User: The target is a DUF1801 domain-containing protein, and the binder is an 81-residue minibinder.

Target sequence: MEKKKISVQEYINNCRDEAKPWLEEIFKYIEKKYPSLESKILYSLPGYNFKNNYLIFGANKSYLSIHTRVLTLIDEGESYFHHINRGKGCIRIRYNQKDNMEPLKKYIDLIISNSE

Starting binder: QNEKNFKEIRIRRSKNEVSARVEFKDGTTMSARADKDDDPPVVQVGKNGKREIFAVRQPDGTVTISIQEGDNFLEIEVPAQ

Modelled complex:
Amino acid sequence: MEKKKISVQEYINNCRDEAKPWLEEIFKYIEKKYPSLESKILYSLPGYNFKNNYLIFGANKSYLSIHTRVLTLIDEGESYFHHINRGKGCIRIRYNQKDNMEPLKKYIDLIISNSE
Amino acid sequence: QNEKNFKEIRIRRSKNEVSARVEFKDGTTMSARADKDDDPPVVQVGKNGKREIFAVRQPDGTVTISIQEGDNFLEIEVPAQ
């Protein structure tokens, strides 16, 4: 059944317009590069669950949040991005800082490679 | 069963914030909050990465509190104010 995929797609369809291009590009990137991974909703957010980690994304008012369980990956993430802010357990990327899209893809690769 | 696995869970609600605090059986506490003003869910990961608390604001304004300790999971919905 497609309930999980519909739930992730439903989140993206219903999120704010500023977040949609970010989420659409991110999930397309992951789906293309990591076709064996299945997206789902975790803690009410879209993303991916791994044996000992997770990678989930939040569409907030002015920024995208990227959450992962391993705090050293959060610490490492600060060096990937331009003009970012850090939350507890997450990285915050403002929607208008579009030059952070490619660094985000590299950061996603880092998280996934450390979660397998 | 789920609530029995924790010593205390306290939820506070104000105009712009919903916060949750959990006390585990060993006395350790963790907290999370969801702020109306575009704050992301506050996540705490406990010792060994086995304890987590999330507070996520839904589009309709409700806040979902999720508390995980190993196999023990509790989810609490806090209505919009």
């Amino acid at each position: 059944m497609e309930k999980k995929k519909i739930s992730v797609q439903e989140y993206i369809n219903n999120c704010r317009d500023e977040a949609k291009p970010w989420l659409e590009e991110i999930f397309k990137y992951i789906e293309k590069k990591y076709p064996s991974l299945e997206s789902k909703i975790l803690y009410s957010l879209p993303g991916y669950n791994f044996k000992n980690n997770y990678l989930i994304f939040g569409a907030n008012k002015s920024y995208l949040s990227i959450h992962t369980r391993v705090l050293t990956l959060i610490d490492e993430g600060e060096s990937y991005f331009h003009h970012i802010n850090r939350g507890k357990g997450c990285i915050r990327i403002r929607y208008n800082q579009k030059d952070n899209m490619e660094p985000l893809k590299k950061y996603i690769d880092l998280i996934i490679s450390n979660s397998e | 069963q789920n609530e029995k696995n924790f010593k205390e869970i306290r939820i506070r609600r104000s105009k712009n914030e919903v916060s949750a605090r959990v006390e585990f059986k060993d006395g350790t506490t963790m907290s999370a909050r969801a702020d109306k003003d575009d704050d992301p869910p506050v996540v705490q990961v406990g010792k060994n990465g086995k304890r987590e608390i999330f507070a996520v604001r839904q589009p309709d304004g409700t806040v979902t509190i999720s508390i995980q300790e190993g196999d023990n999971f509790l989810e609490i919905e806090v209505p919009a104010q």

What is the site like?

Model: It is a stretch of the target's sheet and adjoining loops, where Tyr43, Leu45, Tyr54 and Ile56 offer nonpolar surface alongside His67 and the positive Arg69 and Arg92. All structures and outcomes here come from comparing computed models, not from measurement. The starting binder is the current lead.

User: Would dropping Asp38→Thr + Glu52→Lys from the panel mean missing a better binder?

Model: No, predicted binding declines sharply. The binder's loop residue Asp38 only grazes target Asn60 and Tyr63, but its Glu52, on strand 5, hydrogen-bonds to target Tyr43 and Tyr54 and forms a salt bridge with Arg69. The variant has no reliable placement. Lysine facing Arg69 is plausibly repelled, though neither change is tested alone.

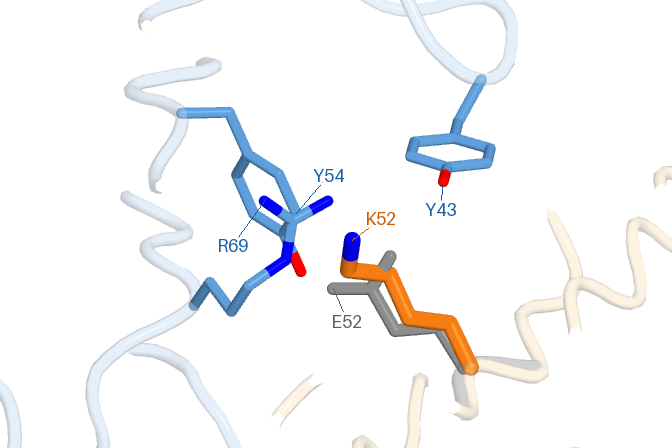
Glu52→Lys is overlaid on the earlier pose, with the old side chain gray, the new one orange, and target Tyr43, Tyr54 and Arg69 blue. These views use one predicted model apiece and draw its polar contacts as dashes; the text follows the consensus of the predictions, so the two can differ.

User: In the model, does Phe54→Ile tighten or loosen the complex?

Model: Neither; modelled binding is about the same. The binder's Phe54, on strand 5, rests against target Tyr43, Tyr54 and Ile56. The smaller isoleucine keeps only Tyr43, and binder Glu52 stops packing against target Tyr54. The contacts don't explain why this costs so little.

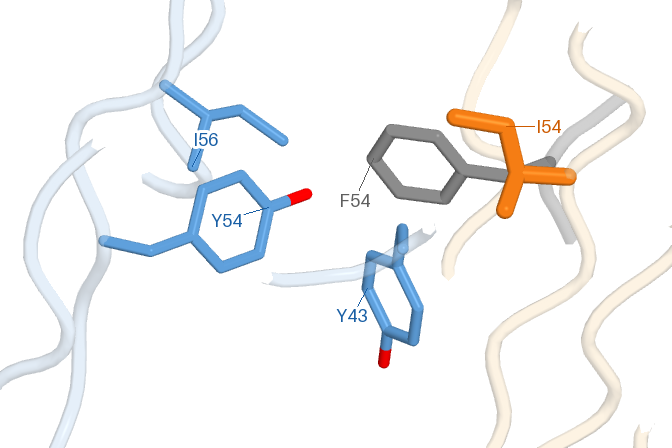
Phe54→Ile is shown with target Tyr43, Tyr54 and Ile56.

User: What happens to affinity with Gly49→Trp + Phe73→Trp?

Model: Predicted affinity falls. The binder's loop Gly49 brushes target Arg69, and its Phe73, on strand 7, lies against target Tyr43. With both tryptophans, the binding position is uncertain. Added bulk or lost loop flexibility could be responsible.

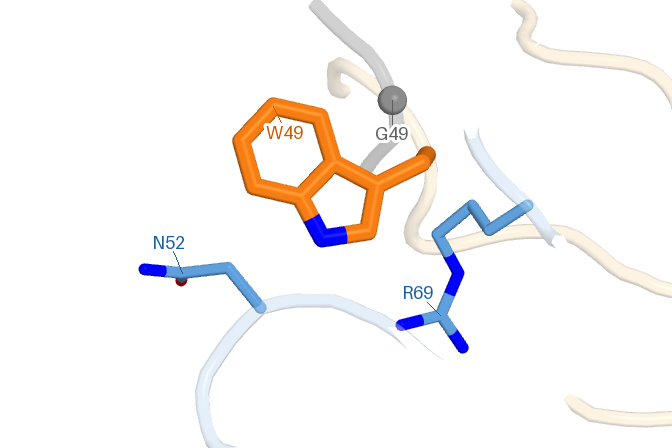
Gly49→Trp is shown with target Asn52 and Arg69.

User: Say what Pro40→Glu does to the interaction.

Model: Nothing notable; the predicted interaction holds. This binder loop proline sits against target Tyr63 and Arg92, whereas glutamate meets Cys90 and forms a salt bridge with Arg92. The charge pair may simply offset the lost packing.

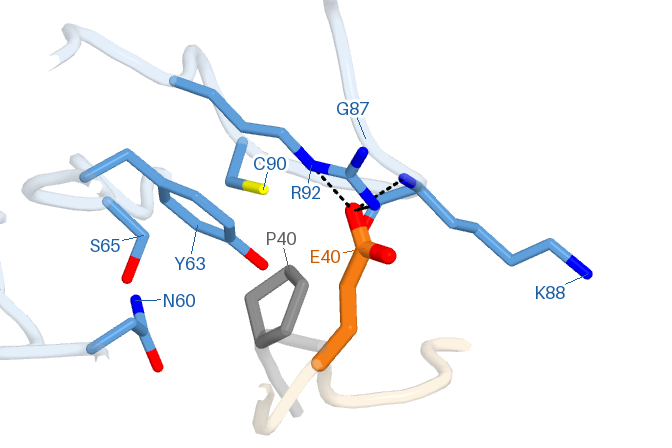
Pro40→Glu is shown with target residues including Tyr63, Cys90 and Arg92.

User: Is Phe54→Tyr likely to harm binding?

Model: Yes, it is predicted to be harmful. Phenylalanine's fit against target Tyr43, Tyr54 and Ile56 gives way to a complex that cannot be modelled with confidence. Since isoleucine is tolerated, the trouble may be burying a hydroxyl without a partner.

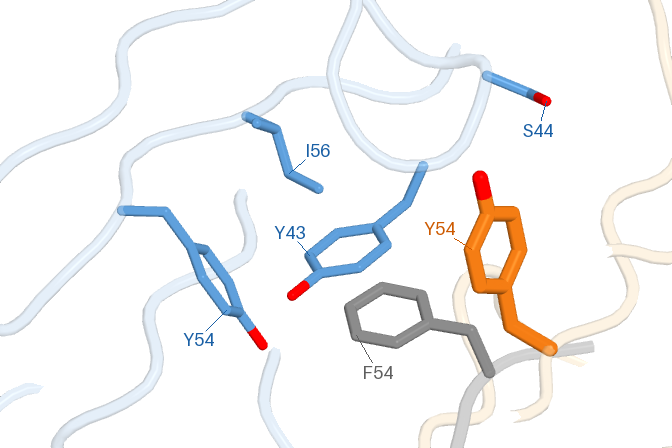
Binder Phe54→Tyr is shown with target Tyr43, Ser44, Tyr54 and Ile56.

User: Would Gln58→Glu be preferred over the current lead?

Model: No, the current lead is predicted to bind better. Its Gln58, on strand 5, hardly reaches target Ser44, and the variant finds no dependable position. So faint a contact doesn't explain the cost of adding a negative charge.

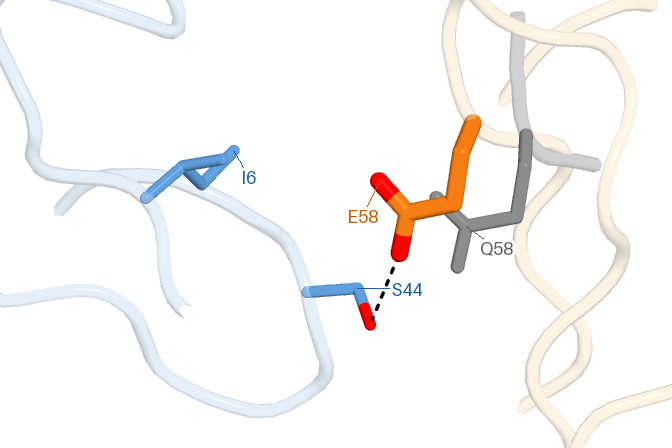
Gln58→Glu is shown with target Ile6 and Ser44.

User: If I drop Phe54→Leu + Gln58→Ser, do I miss a better binder?

Model: No, predicted binding declines steeply. The binder gives up the ring lying against target Tyr43, Tyr54 and Ile56 and shortens the side chain near Ser44. The new contacts are too uncertain to read, and with isoleucine tolerated at 54, ring loss alone is not a safe explanation.

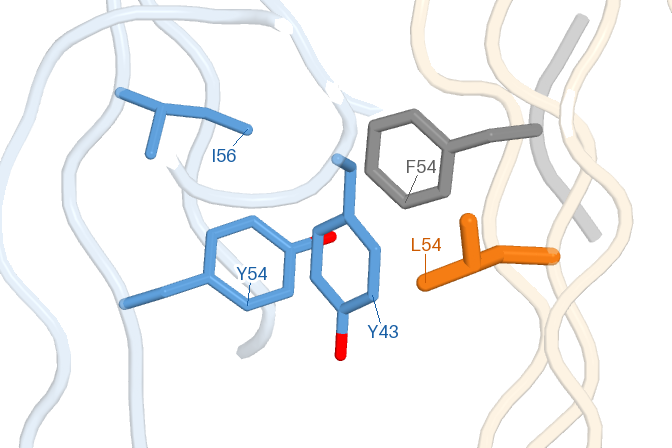
Phe54→Leu is shown with target Tyr43, Tyr54 and Ile56.

User: Does Val56→Trp tighten or loosen the modelled complex?

Model: It loosens the modelled complex greatly. The binder's Val56, on strand 5, nestles against target Ser44 and Leu45, while the variant has no convincing docked arrangement. The space probably suits a compact side chain and cannot hold an indole.

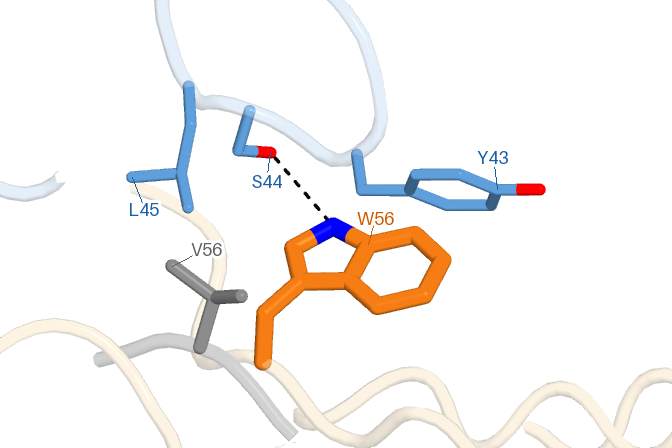
Val56→Trp is shown with target Tyr43, Ser44 and Leu45.

User: What happens to affinity when Val43→Leu is introduced?

Model: Computed affinity falls. The binder's Val43, on strand 4, lightly touches target His67 and Lys88, and leucine leaves the placement unresolved. It reaches farther and favors strands less than valine does, either of which might matter.

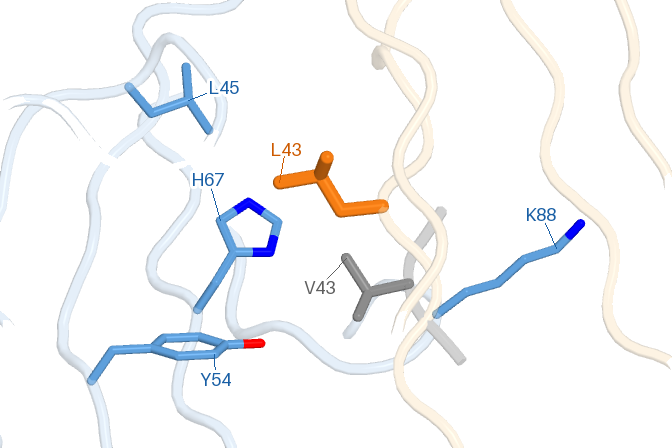
Val43→Leu is shown with target Leu45, Tyr54, His67 and Lys88.

User: Say what Arg13→Gln + Gln68→Arg does to the interaction.

Model: It tightens the predicted interaction, and this variant becomes the current lead. Binder position 13, on strand 1, has no lasting target contact either way. On strand 6, Gln68 only skims target Tyr43, while the longer arginine hydrogen-bonds to it, despite approaching the target's positive Arg69. That bond may help, but the two changes cannot be credited separately.

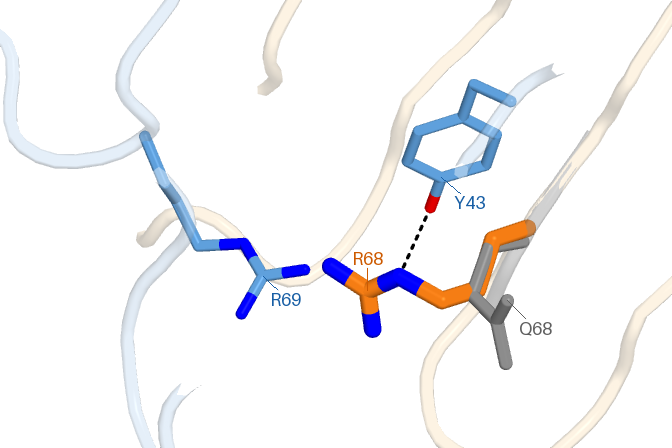
Gln68→Arg is shown with target Tyr43 and Arg69.

User: Is Pro41→Ile likely to be harmful?

Model: No, it is predicted to be beneficial, and it joins the current lead. Proline, on binder strand 4, contacts target Leu45 and His67. Isoleucine lies against Leu45, Gly58 and Asn60, with a backbone hydrogen bond to Asn60, and binder Phe54 now reaches Leu45 too. A branched nonpolar side chain and a backbone freed from proline's ring probably both suit this part of the sheet.

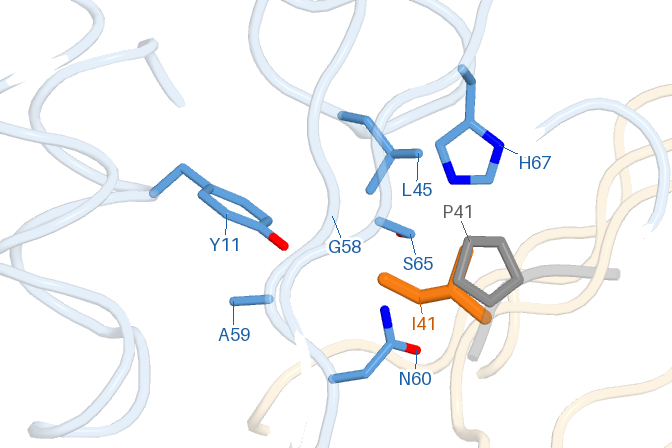
Pro41→Ile is shown with target residues including Leu45, Gly58, Asn60 and His67.

User: Would Val42→Ala be preferred over the current lead?

Model: Yes, it is predicted to bind better and is carried forward. Neither residue at this strand 4 position makes steady contact with the target. However, binder Val43 gains contact with target Gly89, and binder Val45 with target Arg69 and Leu71. The smaller side chain may let the strand settle closer.

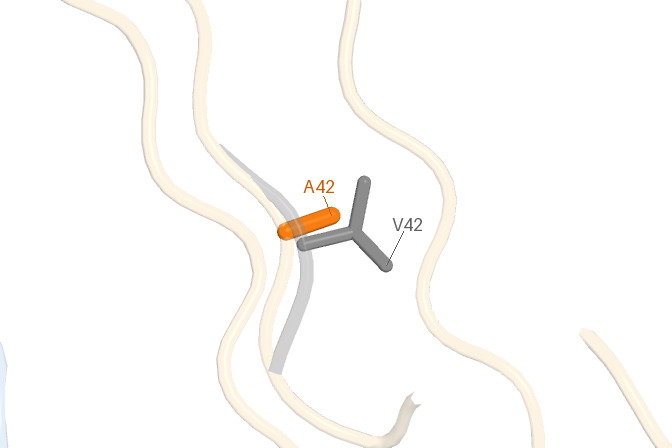
Val42→Ala is shown with no target residue near enough to draw.

User: Would leaving out Phe54→Trp mean missing a better binder?

Model: No, predicted binding declines. Tryptophan meets the same target residues as phenylalanine now does, and binder Glu52 gains a hydrogen bond to target Tyr54. But binder Ile41 loses its packing with target Asn60, and binder Val43 with target His67 and Gly89. The larger ring may push strand 4 away.

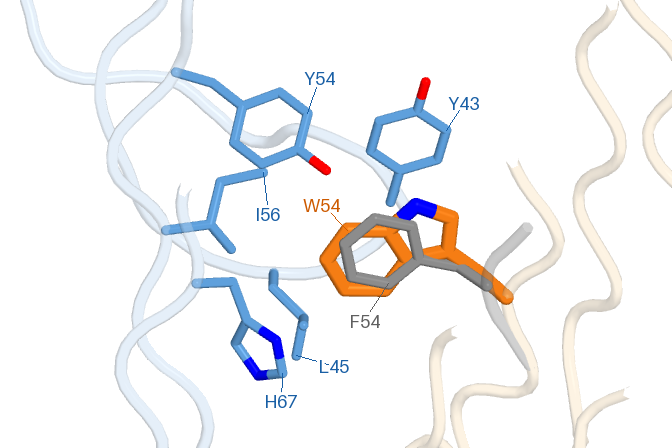
Phe54→Trp is shown with target Tyr43, Leu45, Tyr54, Ile56 and His67.

User: Does Phe73→Tyr tighten or loosen the complex?

Model: Neither; modelled binding is essentially unchanged, so the binder keeps Phe73. Both rings lean on target Tyr43, and the hydroxyl appears to add nothing.

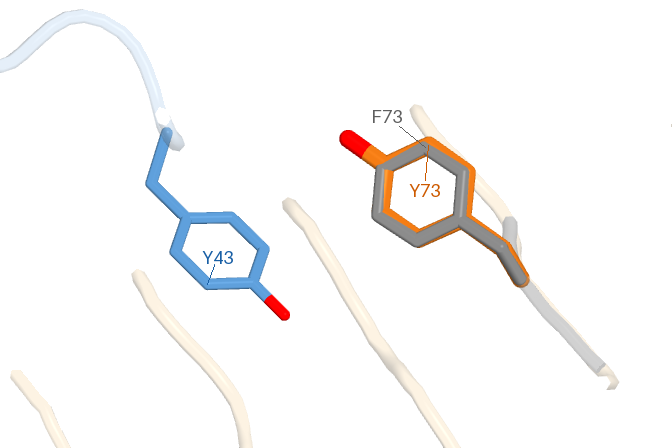
Phe73→Tyr is shown with target Tyr43.

User: How does affinity respond to Gln44→Val + Phe54→Trp?

Model: Predicted affinity falls a long way. Binder position 44, on strand 4, only grazes target Lys88 before and after, and tryptophan keeps phenylalanine's partners. Binder Ile41, Val43 and Val45 lose packing with target Asn60, His67 and Arg69, respectively. The drop exceeds that for tryptophan alone, suggesting that Val44 adds a cost in this pairing.

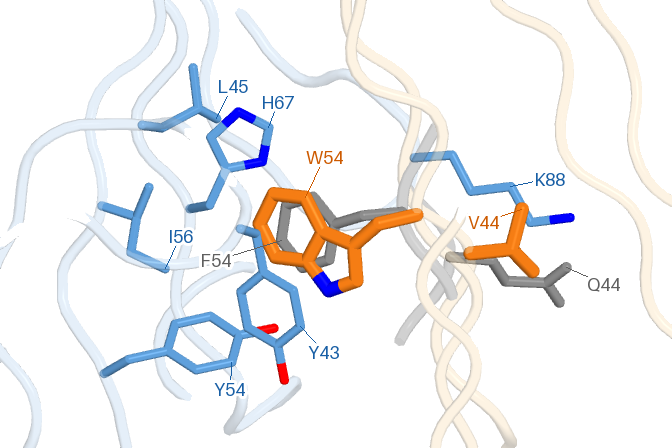
Gln44→Val + Phe54→Trp is shown with target residues including Tyr43, Tyr54, His67 and Lys88.

User: Say what Phe73→Ile does to the interaction.

Model: Nothing notable; the predicted interaction holds and the current lead stays. Isoleucine scarcely reaches target Tyr43, where phenylalanine rests against it, so that contact seems to contribute little.

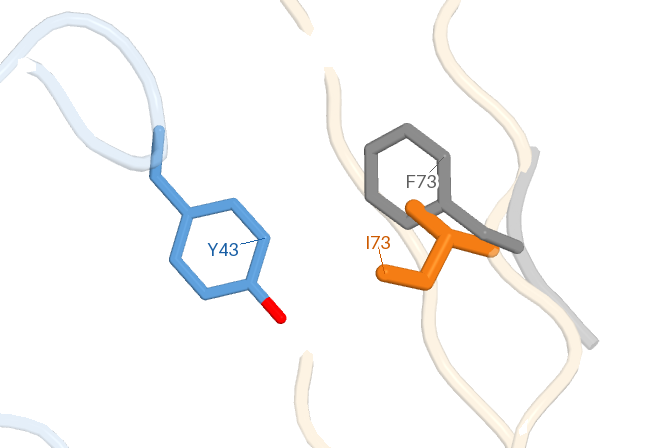
Phe73→Ile is shown with target Tyr43.

User: Is Gly49→Glu likely to harm binding?

Model: No, it is predicted to be neutral and is not kept. Where glycine brushes target Arg69, glutamate lies against Val70 and Leu71 and hydrogen-bonds to the Leu71 backbone. Binder Glu77 also gains a salt bridge with target Lys3, while binder Lys47 loses target Leu71. Added contacts need not improve a prediction.

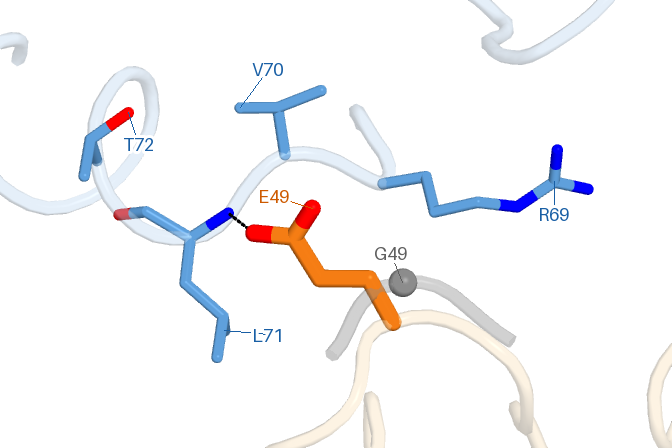
Gly49→Glu is shown with target Arg69, Val70, Leu71 and Thr72.

User: Would Phe54→Trp + Gly61→Asp be preferred over the current lead?

Model: No, the current lead is predicted to bind far better. Contacts shift as with tryptophan alone: binder Glu52 gains a hydrogen bond, while Ile41 and Val43 lose packing. Binder position 61, on strand 6, has no stable target contact in either form, so the contacts leave the extra loss unexplained.

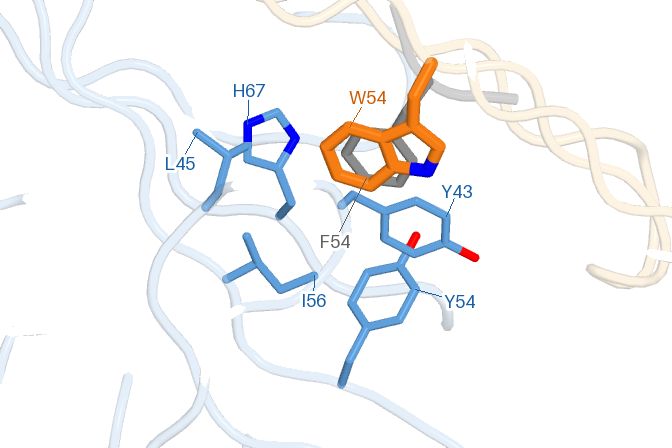
Phe54→Trp is shown among target Tyr43, Leu45, Tyr54, Ile56 and His67.

User: If I drop Arg68→Leu, do I miss a better binder?

Model: No, predicted binding declines sharply. In the current lead, Arg68 sits near target Arg69 and no longer shows its hydrogen bond to Tyr43. Leucine removes the like charge and rests against Tyr43, while binder Glu52 gains contacts with target Tyr54 and Arg69. Yet binder Val43, Val45 and Lys47 lose target Gly89, Arg69 and Leu71, respectively. Arginine may help indirectly, by favoring an orientation that keeps those residues engaged.

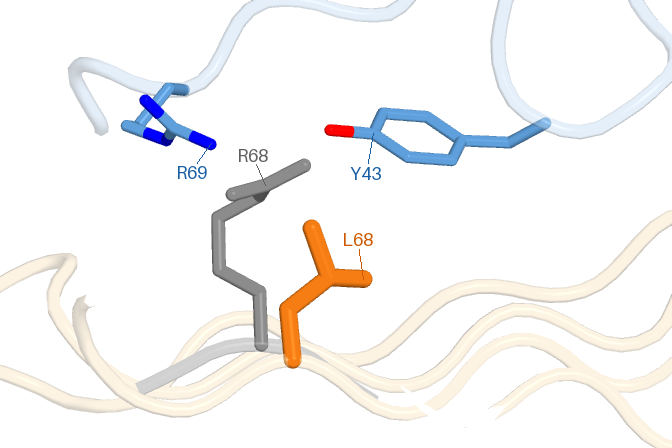
Arg68→Leu is shown with target Tyr43 and Arg69.

User: Which design is best overall?

Model: It carries Arg13→Gln + Pro41→Ile + Val42→Ala + Gln68→Arg. It is predicted to bind far better than the start, with a confidently modelled interface.

Final binder: QNEKNFKEIRIRQSKNEVSARVEFKDGTTMSARADKDDDPIAVQVGKNGKREIFAVRQPDGTVTISIREGDNFLEIEVPAQ

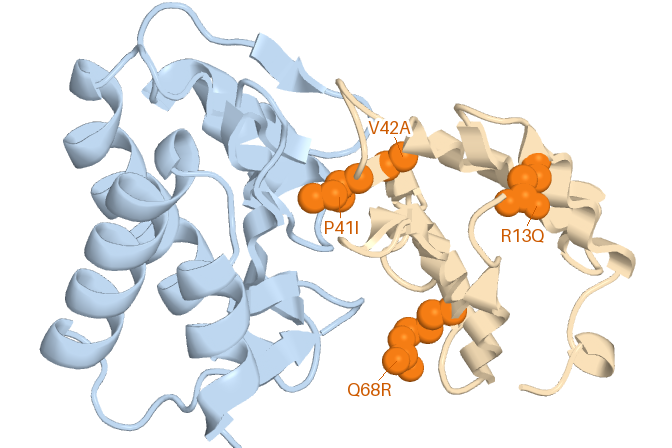
The whole final complex is shown with the target pale blue, the binder pale orange and the changed side chains as orange spheres.

User: What does this target want from a binder?

Model: The predictions favor closely fitted nonpolar side chains on binder strands 4 and 5. Phe54 covers the target's Tyr43, Leu45, Tyr54, Ile56 and His67, with a compact Val56 nearby. Binder Ile41 reaches target Leu45, Gly58 and Asn60, and a small Ala42 appears to help Val43 and Val45 make contact.

Around that core, they favor keeping the binder's acidic Glu52 opposite target Arg69, and Arg68, which arrives together with Gln13, over leucine. In the final model, binder Asp38 also pairs with target Lys61, and binder Asp39 hydrogen-bonds to target Tyr63. Binder positions 40 and 73 tolerate the single changes tried, as 49 does glutamate.

The predictions disfavor tyrosine or tryptophan at binder position 54, tryptophan at 56, leucine at 43 and glutamate at 58. Charge reversal at 52 is suspect too, though seen only in a pair. They also warn against gaining a local contact while strand 4 loses its packing against the target.